Designing an antibody Fv against an Actinomadura acyl carrier protein

The starting design is an antibody Fv that sits across a largely helical face of an acyl carrier protein from Actinomadura. Structures and outcomes here are computed from models of the complex, not measured.

Target (possibly a single domain): MDGGQAHKLVAQAIERLTPDVDLGTLDDQADLRDELALDSIDFLVFVDMIGKQVGHLIQEYDYPVLTTVGGCVDYLQEQGSGSYVHTWS

Starting design: VH: QVQLQQSGAELVRAGSSVKMSCKASGYTGSLSIFNWVKQRPGQGLEWIGYIITYDGETSYNEKFKGKTTLTVDRSSSTAYMQLRSLTSEDAAVYFCARFSLTQAEDYTEYNISWGQGTTLTVSS VL: DIQMTQTTSSLSASLGDRVTISCRASQDVKNRLNWYQQKPDGTVKLLIYYGDMLQSGVPSRFSGSGSGTDYSLTISNLEHEDIATYFCQQYLGKPYTFGGGTKLEIK

Structure prediction before any mutation:
Amino acid sequence: MDGGQAHKLVAQAIERLTPDVDLGTLDDQADLRDELALDSIDFLVFVDMIGKQVGHLIQEYDYPVLTTVGGCVDYLQEQGSGSYVHTWS
Amino acid sequence: QVQLQQSGAELVRAGSSVKMSCKASGYTGSLSIFNWVKQRPGQGLEWIGYIITYDGETSYNEKFKGKTTLTVDRSSSTAYMQLRSLTSEDAAVYFCARFSLTQAEDYTEYNISWGQGTTLTVSS
Amino acid sequence: DIQMTQTTSSLSASLGDRVTISCRASQDVKNRLNWYQQKPDGTVKLLIYYGDMLQSGVPSRFSGSGSGTDYSLTISNLEHEDIATYFCQQYLGKPYTFGGGTKLEIK
Repeated sequence: MDGGQAHKLVAQAIERLTPDVDLGTLDDQADLRDELALDSIDFLVFVDMIGKQVGHLIQEYDYPVLTTVGGCVDYLQEQGSGSYVHTWS
Repeated sequence: QVQLQQSGAELVRAGSSVKMSCKASGYTGSLSIFNWVKQRPGQGLEWIGYIITYDGETSYNEKFKGKTTLTVDRSSSTAYMQLRSLTSEDAAVYFCARFSLTQAEDYTEYNISWGQGTTLTVSS
Repeated sequence: DIQMTQTTSSLSASLGDRVTISCRASQDVKNRLNWYQQKPDGTVKLLIYYGDMLQSGVPSRFSGSGSGTDYSLTISNLEHEDIATYFCQQYLGKPYTFGGGTKLEIK
């Protein structure tokens, strides 16, 4: 999908979790959990929402990428990063 | 499906401590959040706290902070709860509940699995 | 603490009925609300998460609704297997808290 479609899907998921937040004020590189005051359970629900939009498995090593708007958009454009340069352990 | 197996029923003297376990079998991700819940007849359900497998981060209900210690062994996918200075008020069924993301037929989904509960009886 | 109130502690209904179980929070919980089913044998499972999301494997005759402080679980076309106690739970604020439960009996 293109970047505009990806950004829209991310915005929709964020709006569902935090409908009062103006997405135009979010830094694409800022941690969503901090900026939106999401606890660990909220983050699980957020990843669930993204997964339902793409309809395929999200590998655990990609979860850290999904902590920023920019990371989510990049992930959706590439349909699951899978890159070894982004391993998290 | 991920299943949680809790340790067996305990009969313990007042004033002592007990440590109970909750083992996840099958897939366990680094973002598993193990919650503990107390159930007494007539008093409903009470949240005790949670522990996150990724980094051992805990959060406690203030009511239980002096009573409980939560730990996790990531290598065995087992969460533990220790209760100390036991009284009759601690006699209850204790549940663990694992909040996580699981794989289901090539997609990721949110899941909450509950253990079967551990019954604690406290003798005088 | 956020108090969760289920004012109906028990209810009886007939097979095939539609019932609604209510849950009220002492403050806006922003859809951070789960519904659980506890069977008579003590086993617990998730039905609904985030206010209205149906858990995979749960029959579609279960649905969640509501927002803010008022949430509901609806069970359509009641079956014998629905004999259970139903709890709401908020996770917006710590400590996480449960409603007192609603025991459903089929007459």

Numbering is sequential along each chain. Binder residues are marked HC (heavy chain) or LC (light chain), and unmarked residues belong to the target.

Both chains surround the hydrophobic patch of Ile41, Leu44 and Val45. CDR-H3 continues past Asp48 to the loop from His56 to Ile58, while CDR-H1 reaches Glu60. The light chain covers Arg16, Leu17 and Met49 and makes polar contacts with Asp42, Asp48 and Lys52. Each candidate is made from, and compared with, the best design so far, called the working design.

1. What happens with HC S30G, HC I52V and LC Y91A? The modelled interface deteriorates, and no reliable pose emerges. In the working design, HC Ser30 hydrogen-bonds to Glu60, HC Ile52 grazes Ser40, and LC Tyr91 rests against Ile41. All the replacements are smaller, so lost bonding or packing may be responsible, but their effects cannot be separated.

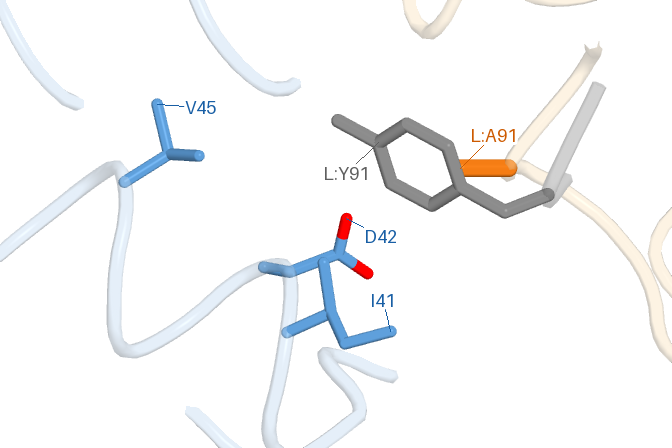
LC Y91A with target Ile41, Asp42 and Val45, showing the old side chain in gray, the new in orange and the target in blue. In every panel, a dashed line is a polar contact in that particular model; the description keeps to bonds found in a majority of the models.

2. How do HC S30L, HC S100E and LC Y49F fare? They bring a large predicted loss, with the pose left uncertain. The hydroxyls that disappear could matter: HC Ser30 bonds to Glu60, and the framework residue LC Tyr49 to Asp48 and Lys52. HC Glu100 also puts a charge where serine brushes the hydrophobic Leu44.

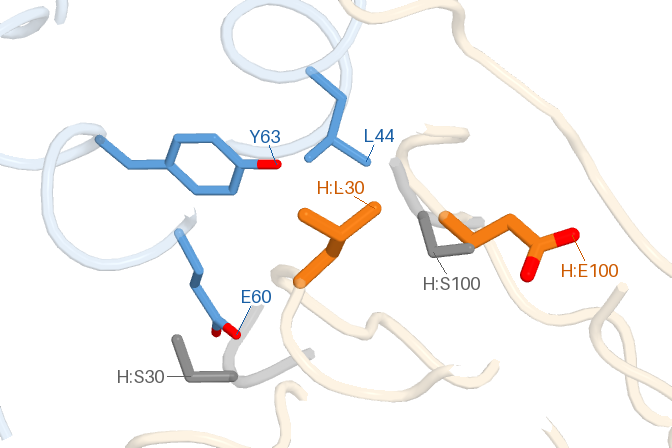
HC S30L and S100E, overlaid on the earlier pose, with target Leu44, Glu60 and Tyr63.

3. What does LC K30S do in CDR-L1? Predicted binding is essentially unchanged, and the working design stays. Neither lysine nor serine holds a steady contact here. Elsewhere, LC Tyr96 loses its hydrogen bond to Asp39 without evident cost.

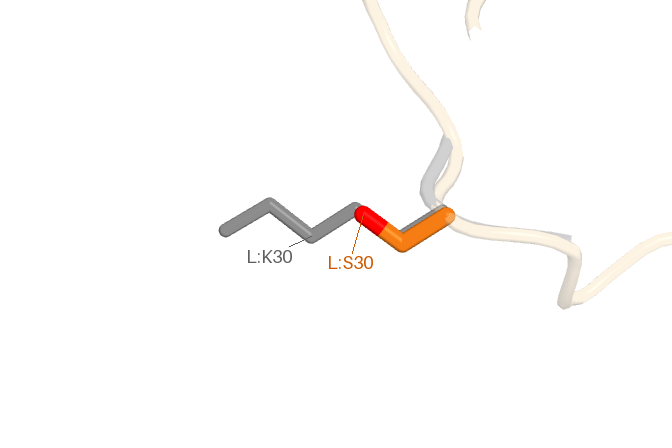
LC K30S, with no target residue near enough to draw.

4. And HC E109T, in CDR-H3? It is predicted to boost binding and enters the working design. The glutamate only skims Asp48, whereas threonine hydrogen-bonds to it. Replacing a like charge with a neutral donor plausibly explains the gain, which comes even though LC Tyr50 loses its bond to the Leu17 backbone and LC Met53 leaves Arg16.

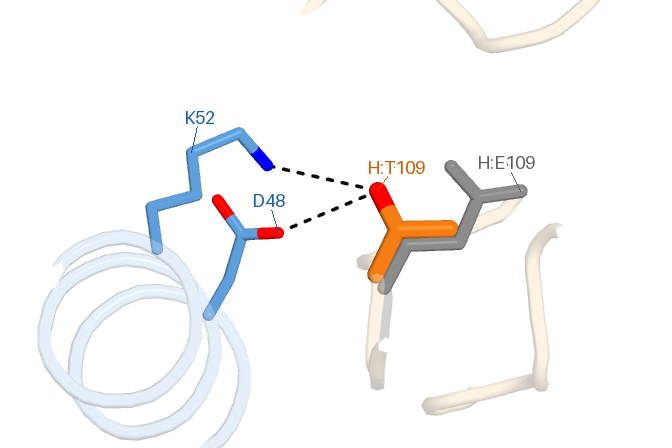
HC E109T with target Asp48 and Lys52.

5. What comes of HC F99I and HC Y107I, both in CDR-H3? The modelled interface improves, and both are carried forward. HC Ile99 lies against Ile41 as phenylalanine did, and HC Ile107 adds Gly55 to the tyrosine's contact with His56. HC Tyr110 now reaches Ile41 too. Compact hydrophobic side chains may let the loop settle closer, though neither substitution can be credited alone.

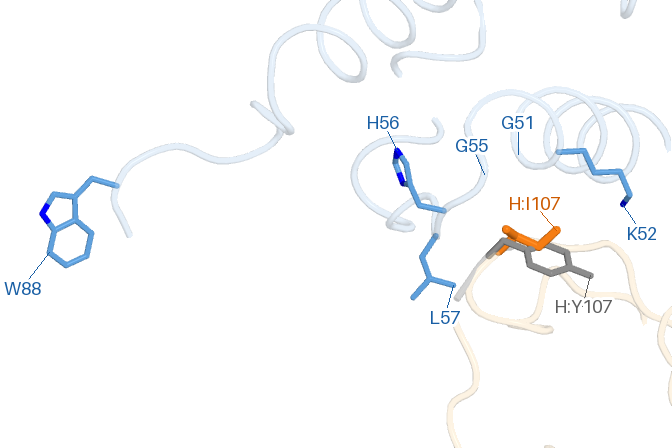
HC Y107I with target Gly51, Lys52, Gly55, His56, Leu57 and Trp88.

6. How does LC Y96F affect the design? Expected affinity holds level, and the substitution is not kept. Either ring in this CDR-L3 position leans on Ile41, which suggests that the hydroxyl adds little.

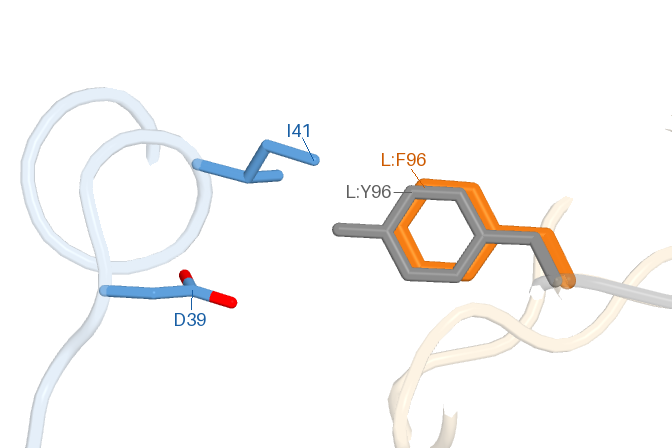
LC Y96F with target Asp39 and Ile41.

7. What about HC I52L, in CDR-H2? The modelled interface is much the same, so isoleucine stays. Both isomers only graze Ser40, probably too lightly for their branching to matter.

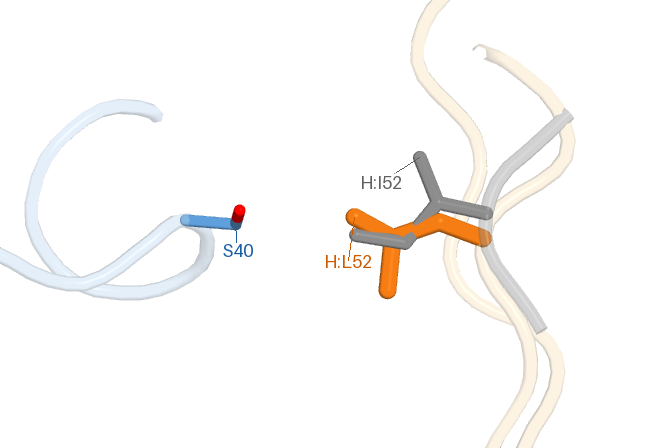
HC I52L with target Ser40.

8. Where do LC R32P and LC Y49I lead? They are expected to reduce affinity sharply, and the candidate has no dependable pose. LC Arg32 normally forms a salt bridge with Asp42 and bonds to the Leu17 backbone, while LC Tyr49 bonds to Asp48 and Lys52. Neither proline nor isoleucine offers such side-chain bonds, and proline may also distort CDR-L1.

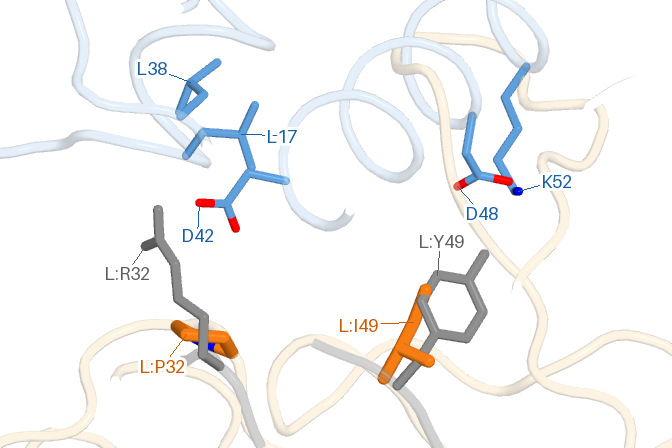
LC R32P and Y49I, overlaid on the earlier pose, with target Leu17, Asp42, Asp48 and Lys52.

9. What follows from HC I52S, LC R32K and LC Y50L? There is no clear predicted gain or loss, and none is kept. LC Lys32 preserves the arginine's bonds to Asp42 and Leu17, suggesting that either positive side chain serves. HC Ser52 withdraws from Ser40. LC Leu50 touches Arg16 and Met49 but gives up the tyrosine's bond to the Arg16 backbone and its packing on Leu17 and Val45. New contacts, including HC Tyr50 on Ile41, may compensate.

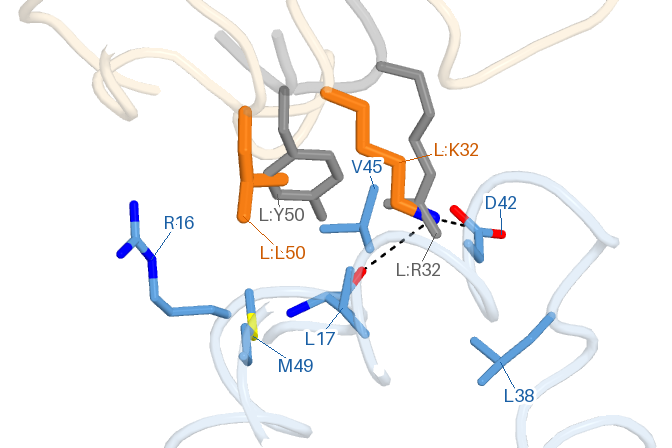
LC Y50L and R32K with target Arg16, Leu17, Asp42, Val45 and Met49.

10. What is the effect of HC Y27H, HC D106K and LC R32N? The modelled interface deteriorates badly, leaving no trustworthy pose. HC Tyr27 has no steady contact to lose, and HC Asp106 binds Leu57 through its backbone. Neutral, shorter asparagine cannot keep the salt bridge from LC Arg32 to Asp42, making it a likely suspect, although the charge reversal in CDR-H3 could contribute.

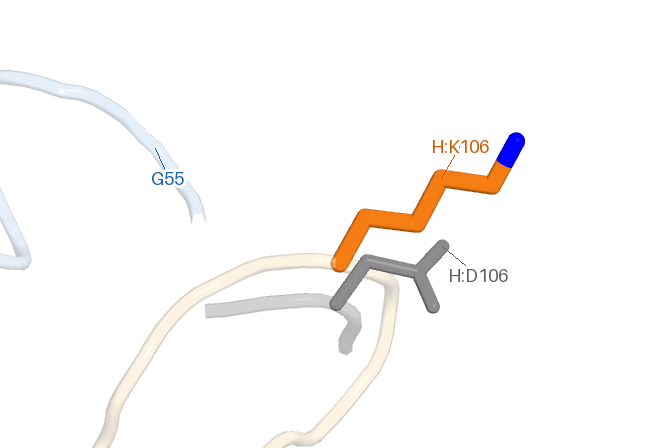
HC D106K with target Gly55.

11. How does the design respond to HC T108W and LC D52W? The pair is predicted to diminish binding greatly. HC Trp108 lies over Gly55, His56 and Leu57, but the threonine's hydrogen bond to the Ile58 backbone is gone, as is the backbone pairing of HC Asp106 with Leu57. LC Trp52 trades a salt bridge with Arg16 for packing on Arg16 and Trp88. Added bulk seems a poor exchange for these polar links.

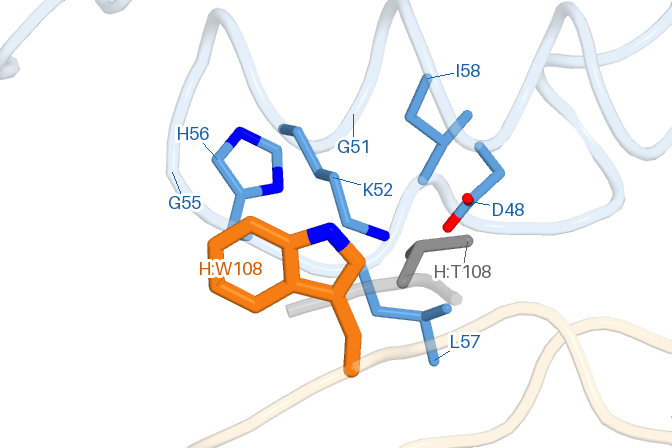
HC T108W with target Asp48 and residues Gly55 through Ile58.

12. What do HC L31Y, HC D106G and LC K30S yield? The result is a predicted gain, and all three join the working design. HC Tyr31 keeps the backbone bond to Glu60 and packs against Glu60 and Tyr63 instead of Leu44, which HC Ile33 now covers. HC Gly106 retains the backbone pairing with Leu57, while HC Thr109 loses its bond to Asp48. LC Ser30 makes no steady contact and was neutral alone, so the heavy-chain changes are the likelier cause.

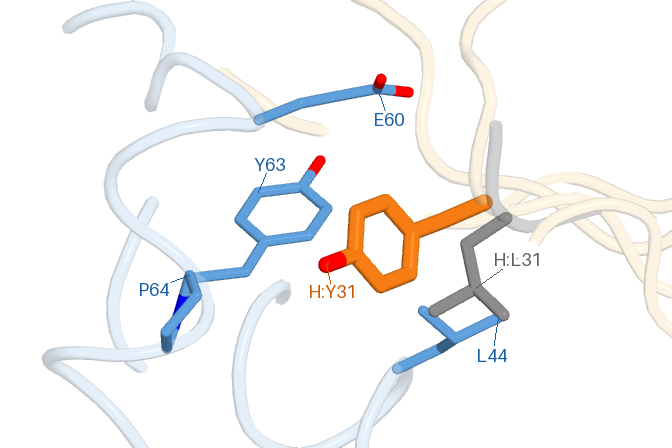
HC L31Y with target Leu44, Glu60, Tyr63 and Pro64.

13. What happens with HC I99V, HC Y110V and LC D52L? A steep predicted loss follows, and the pose becomes unreliable. HC Ile99 covers Ile41, and HC Tyr110 spans Leu44, Val45 and Asp48, so valines may leave the central patch underfilled. Leucine also cannot replace the salt bridge from LC Asp52 to Arg16.

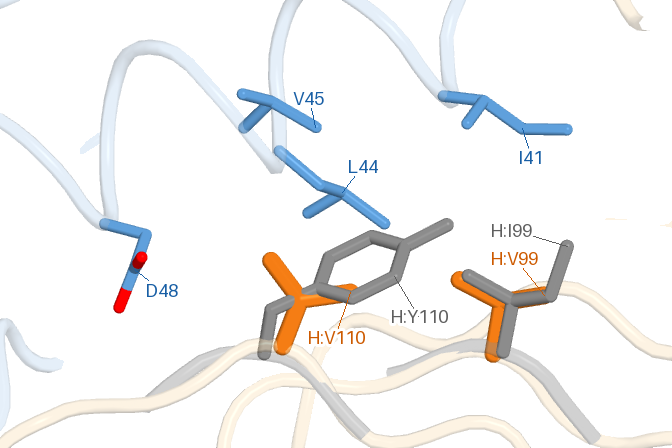
HC Y110V and I99V with target Ile41, Leu44, Val45 and Asp48.

14. How does HC T108S compare? It is expected to reduce affinity, so threonine stays. Serine keeps the hydrogen bond to the Ile58 backbone, and HC Ile107 even regains His56, so the contacts do not explain the result. Threonine's methyl group may help hold the loop in shape.

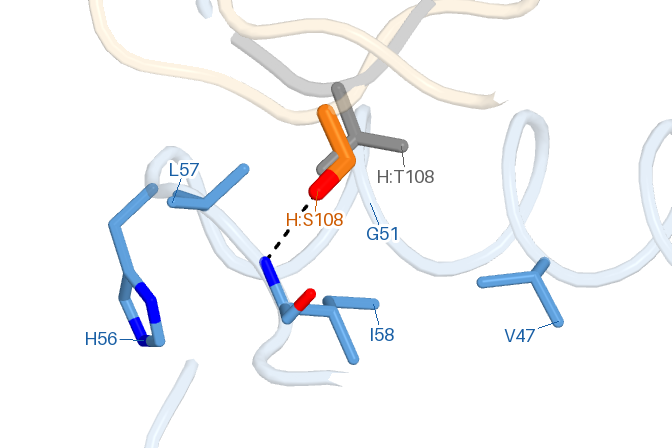
HC T108S with target Val47, Gly51, His56, Leu57 and Ile58.

15. And HC Y31K, HC T108F and HC Y110K? The modelled interface deteriorates severely, with no convincing pose. Lysines replace the ring against Glu60 and Tyr63 and the ring over Leu44 and Val45, while phenylalanine has no hydroxyl for the Ile58 backbone. Nearby acidic residues apparently do not make up for what is removed.

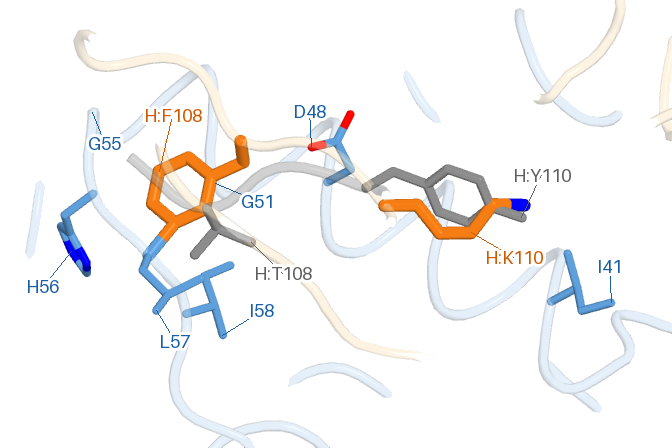
HC T108F and Y110K with target Ile41, Asp48 and residues Gly55 through Ile58.

16. What results from HC S30D and HC T102E? Predicted binding stays about level, and neither is adopted. HC Asp30 keeps the backbone bond to Glu60 but swaps the serine's side-chain bond for a nearby like charge. HC Glu102 gives up a faint touch on Leu57. The serine hydroxyl thus looks dispensable.

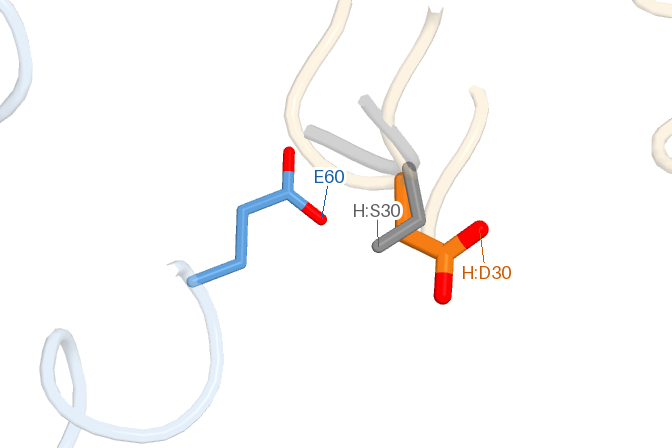
HC S30D with target Glu60.

17. How do HC I52V, HC I99E and HC L101F turn out? They are predicted to diminish binding heavily, and no pose can be trusted. HC Glu99 would set a charge against Ile41, and phenylalanine may crowd the space HC Leu101 fills among Leu44, Val47, Asp48 and Tyr63. HC Val52, replacing a marginal contact with Ser40, is a less likely cause.

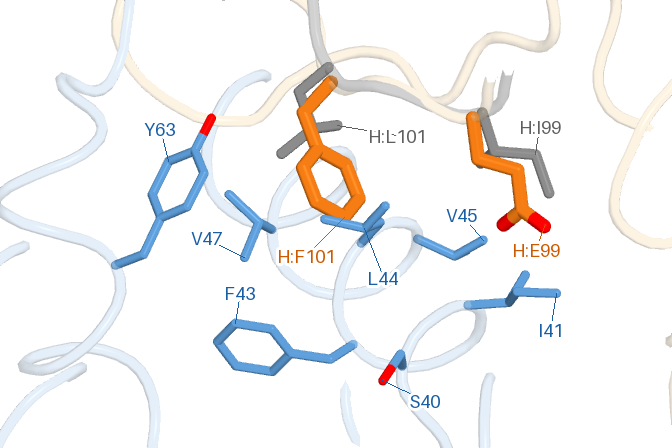
HC L101F and I99E, overlaid on the earlier pose, with target Ile41, Leu44, Val47 and Tyr63.

18. What does LC G51A do in CDR-L2? The modelled interface neither improves nor deteriorates, and glycine stays. Neither residue has a steady target contact, and the added methyl appears tolerated.

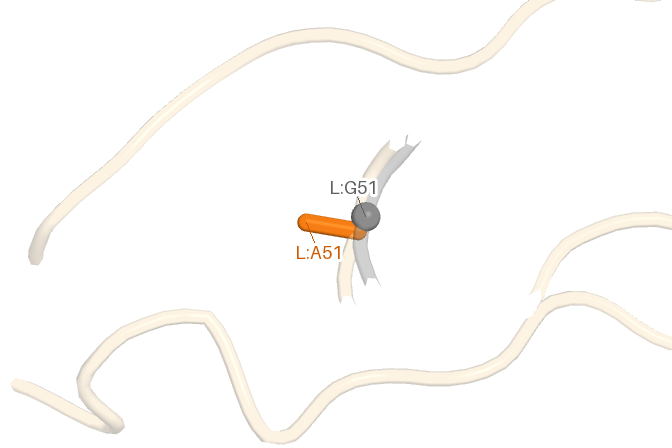
LC G51A, with no target residue near enough to draw.

The best design overall is candidate 12, carrying HC L31Y, F99I, D106G, Y107I and E109T with LC K30S. Its interface is modelled with confidence and shows a large predicted gain over the start.

Final design: VH: QVQLQQSGAELVRAGSSVKMSCKASGYTGSYSIFNWVKQRPGQGLEWIGYIITYDGETSYNEKFKGKTTLTVDRSSSTAYMQLRSLTSEDAAVYFCARISLTQAEGITTYNISWGQGTTLTVSS VL: DIQMTQTTSSLSASLGDRVTISCRASQDVSNRLNWYQQKPDGTVKLLIYYGDMLQSGVPSRFSGSGSGTDYSLTISNLEHEDIATYFCQQYLGKPYTFGGGTKLEIK

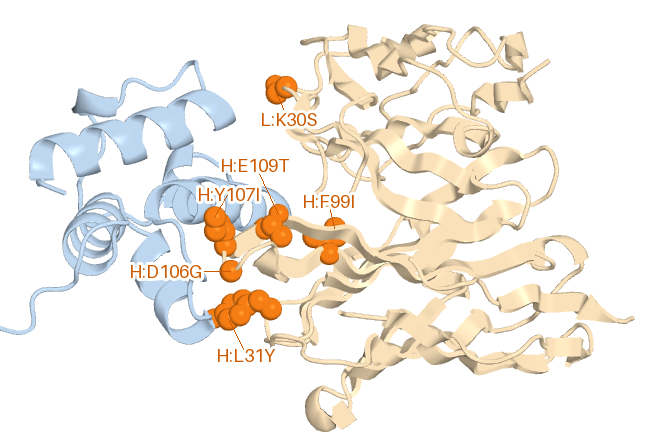
The final complex, with the target in pale blue, the binder in pale orange and the side chains that differ from the start as orange spheres.

What, then, does this target want? The predictions favor hydrophobic cover for Ile41, Leu44 and Val45, supplied by HC Ile33, HC Ile99, HC Leu101, HC Tyr110, LC Tyr91 and an aromatic ring at LC 96. Around that core they favor polar partners: a positive side chain at LC 32 for Asp42, LC Asp52 for Arg16, and LC Tyr49 for Asp48 and Lys52. Along the target's loop, the preferred set is HC Gly106 pairing with Leu57, HC Ile107 against Gly55 and HC Thr108 bonding to Ile58, with HC Tyr31 against Glu60 and Tyr63 beyond it.

The predictions argue against an acidic residue at HC 109 beside Asp48, and against serine at HC 108. Less certainly, because these changes come in groups, they disfavor charged or much smaller side chains in the core, bulky rings at HC 108, and removal of the light chain's salt bridges. HC 52, LC 30 and LC 51 appear to leave room for variation.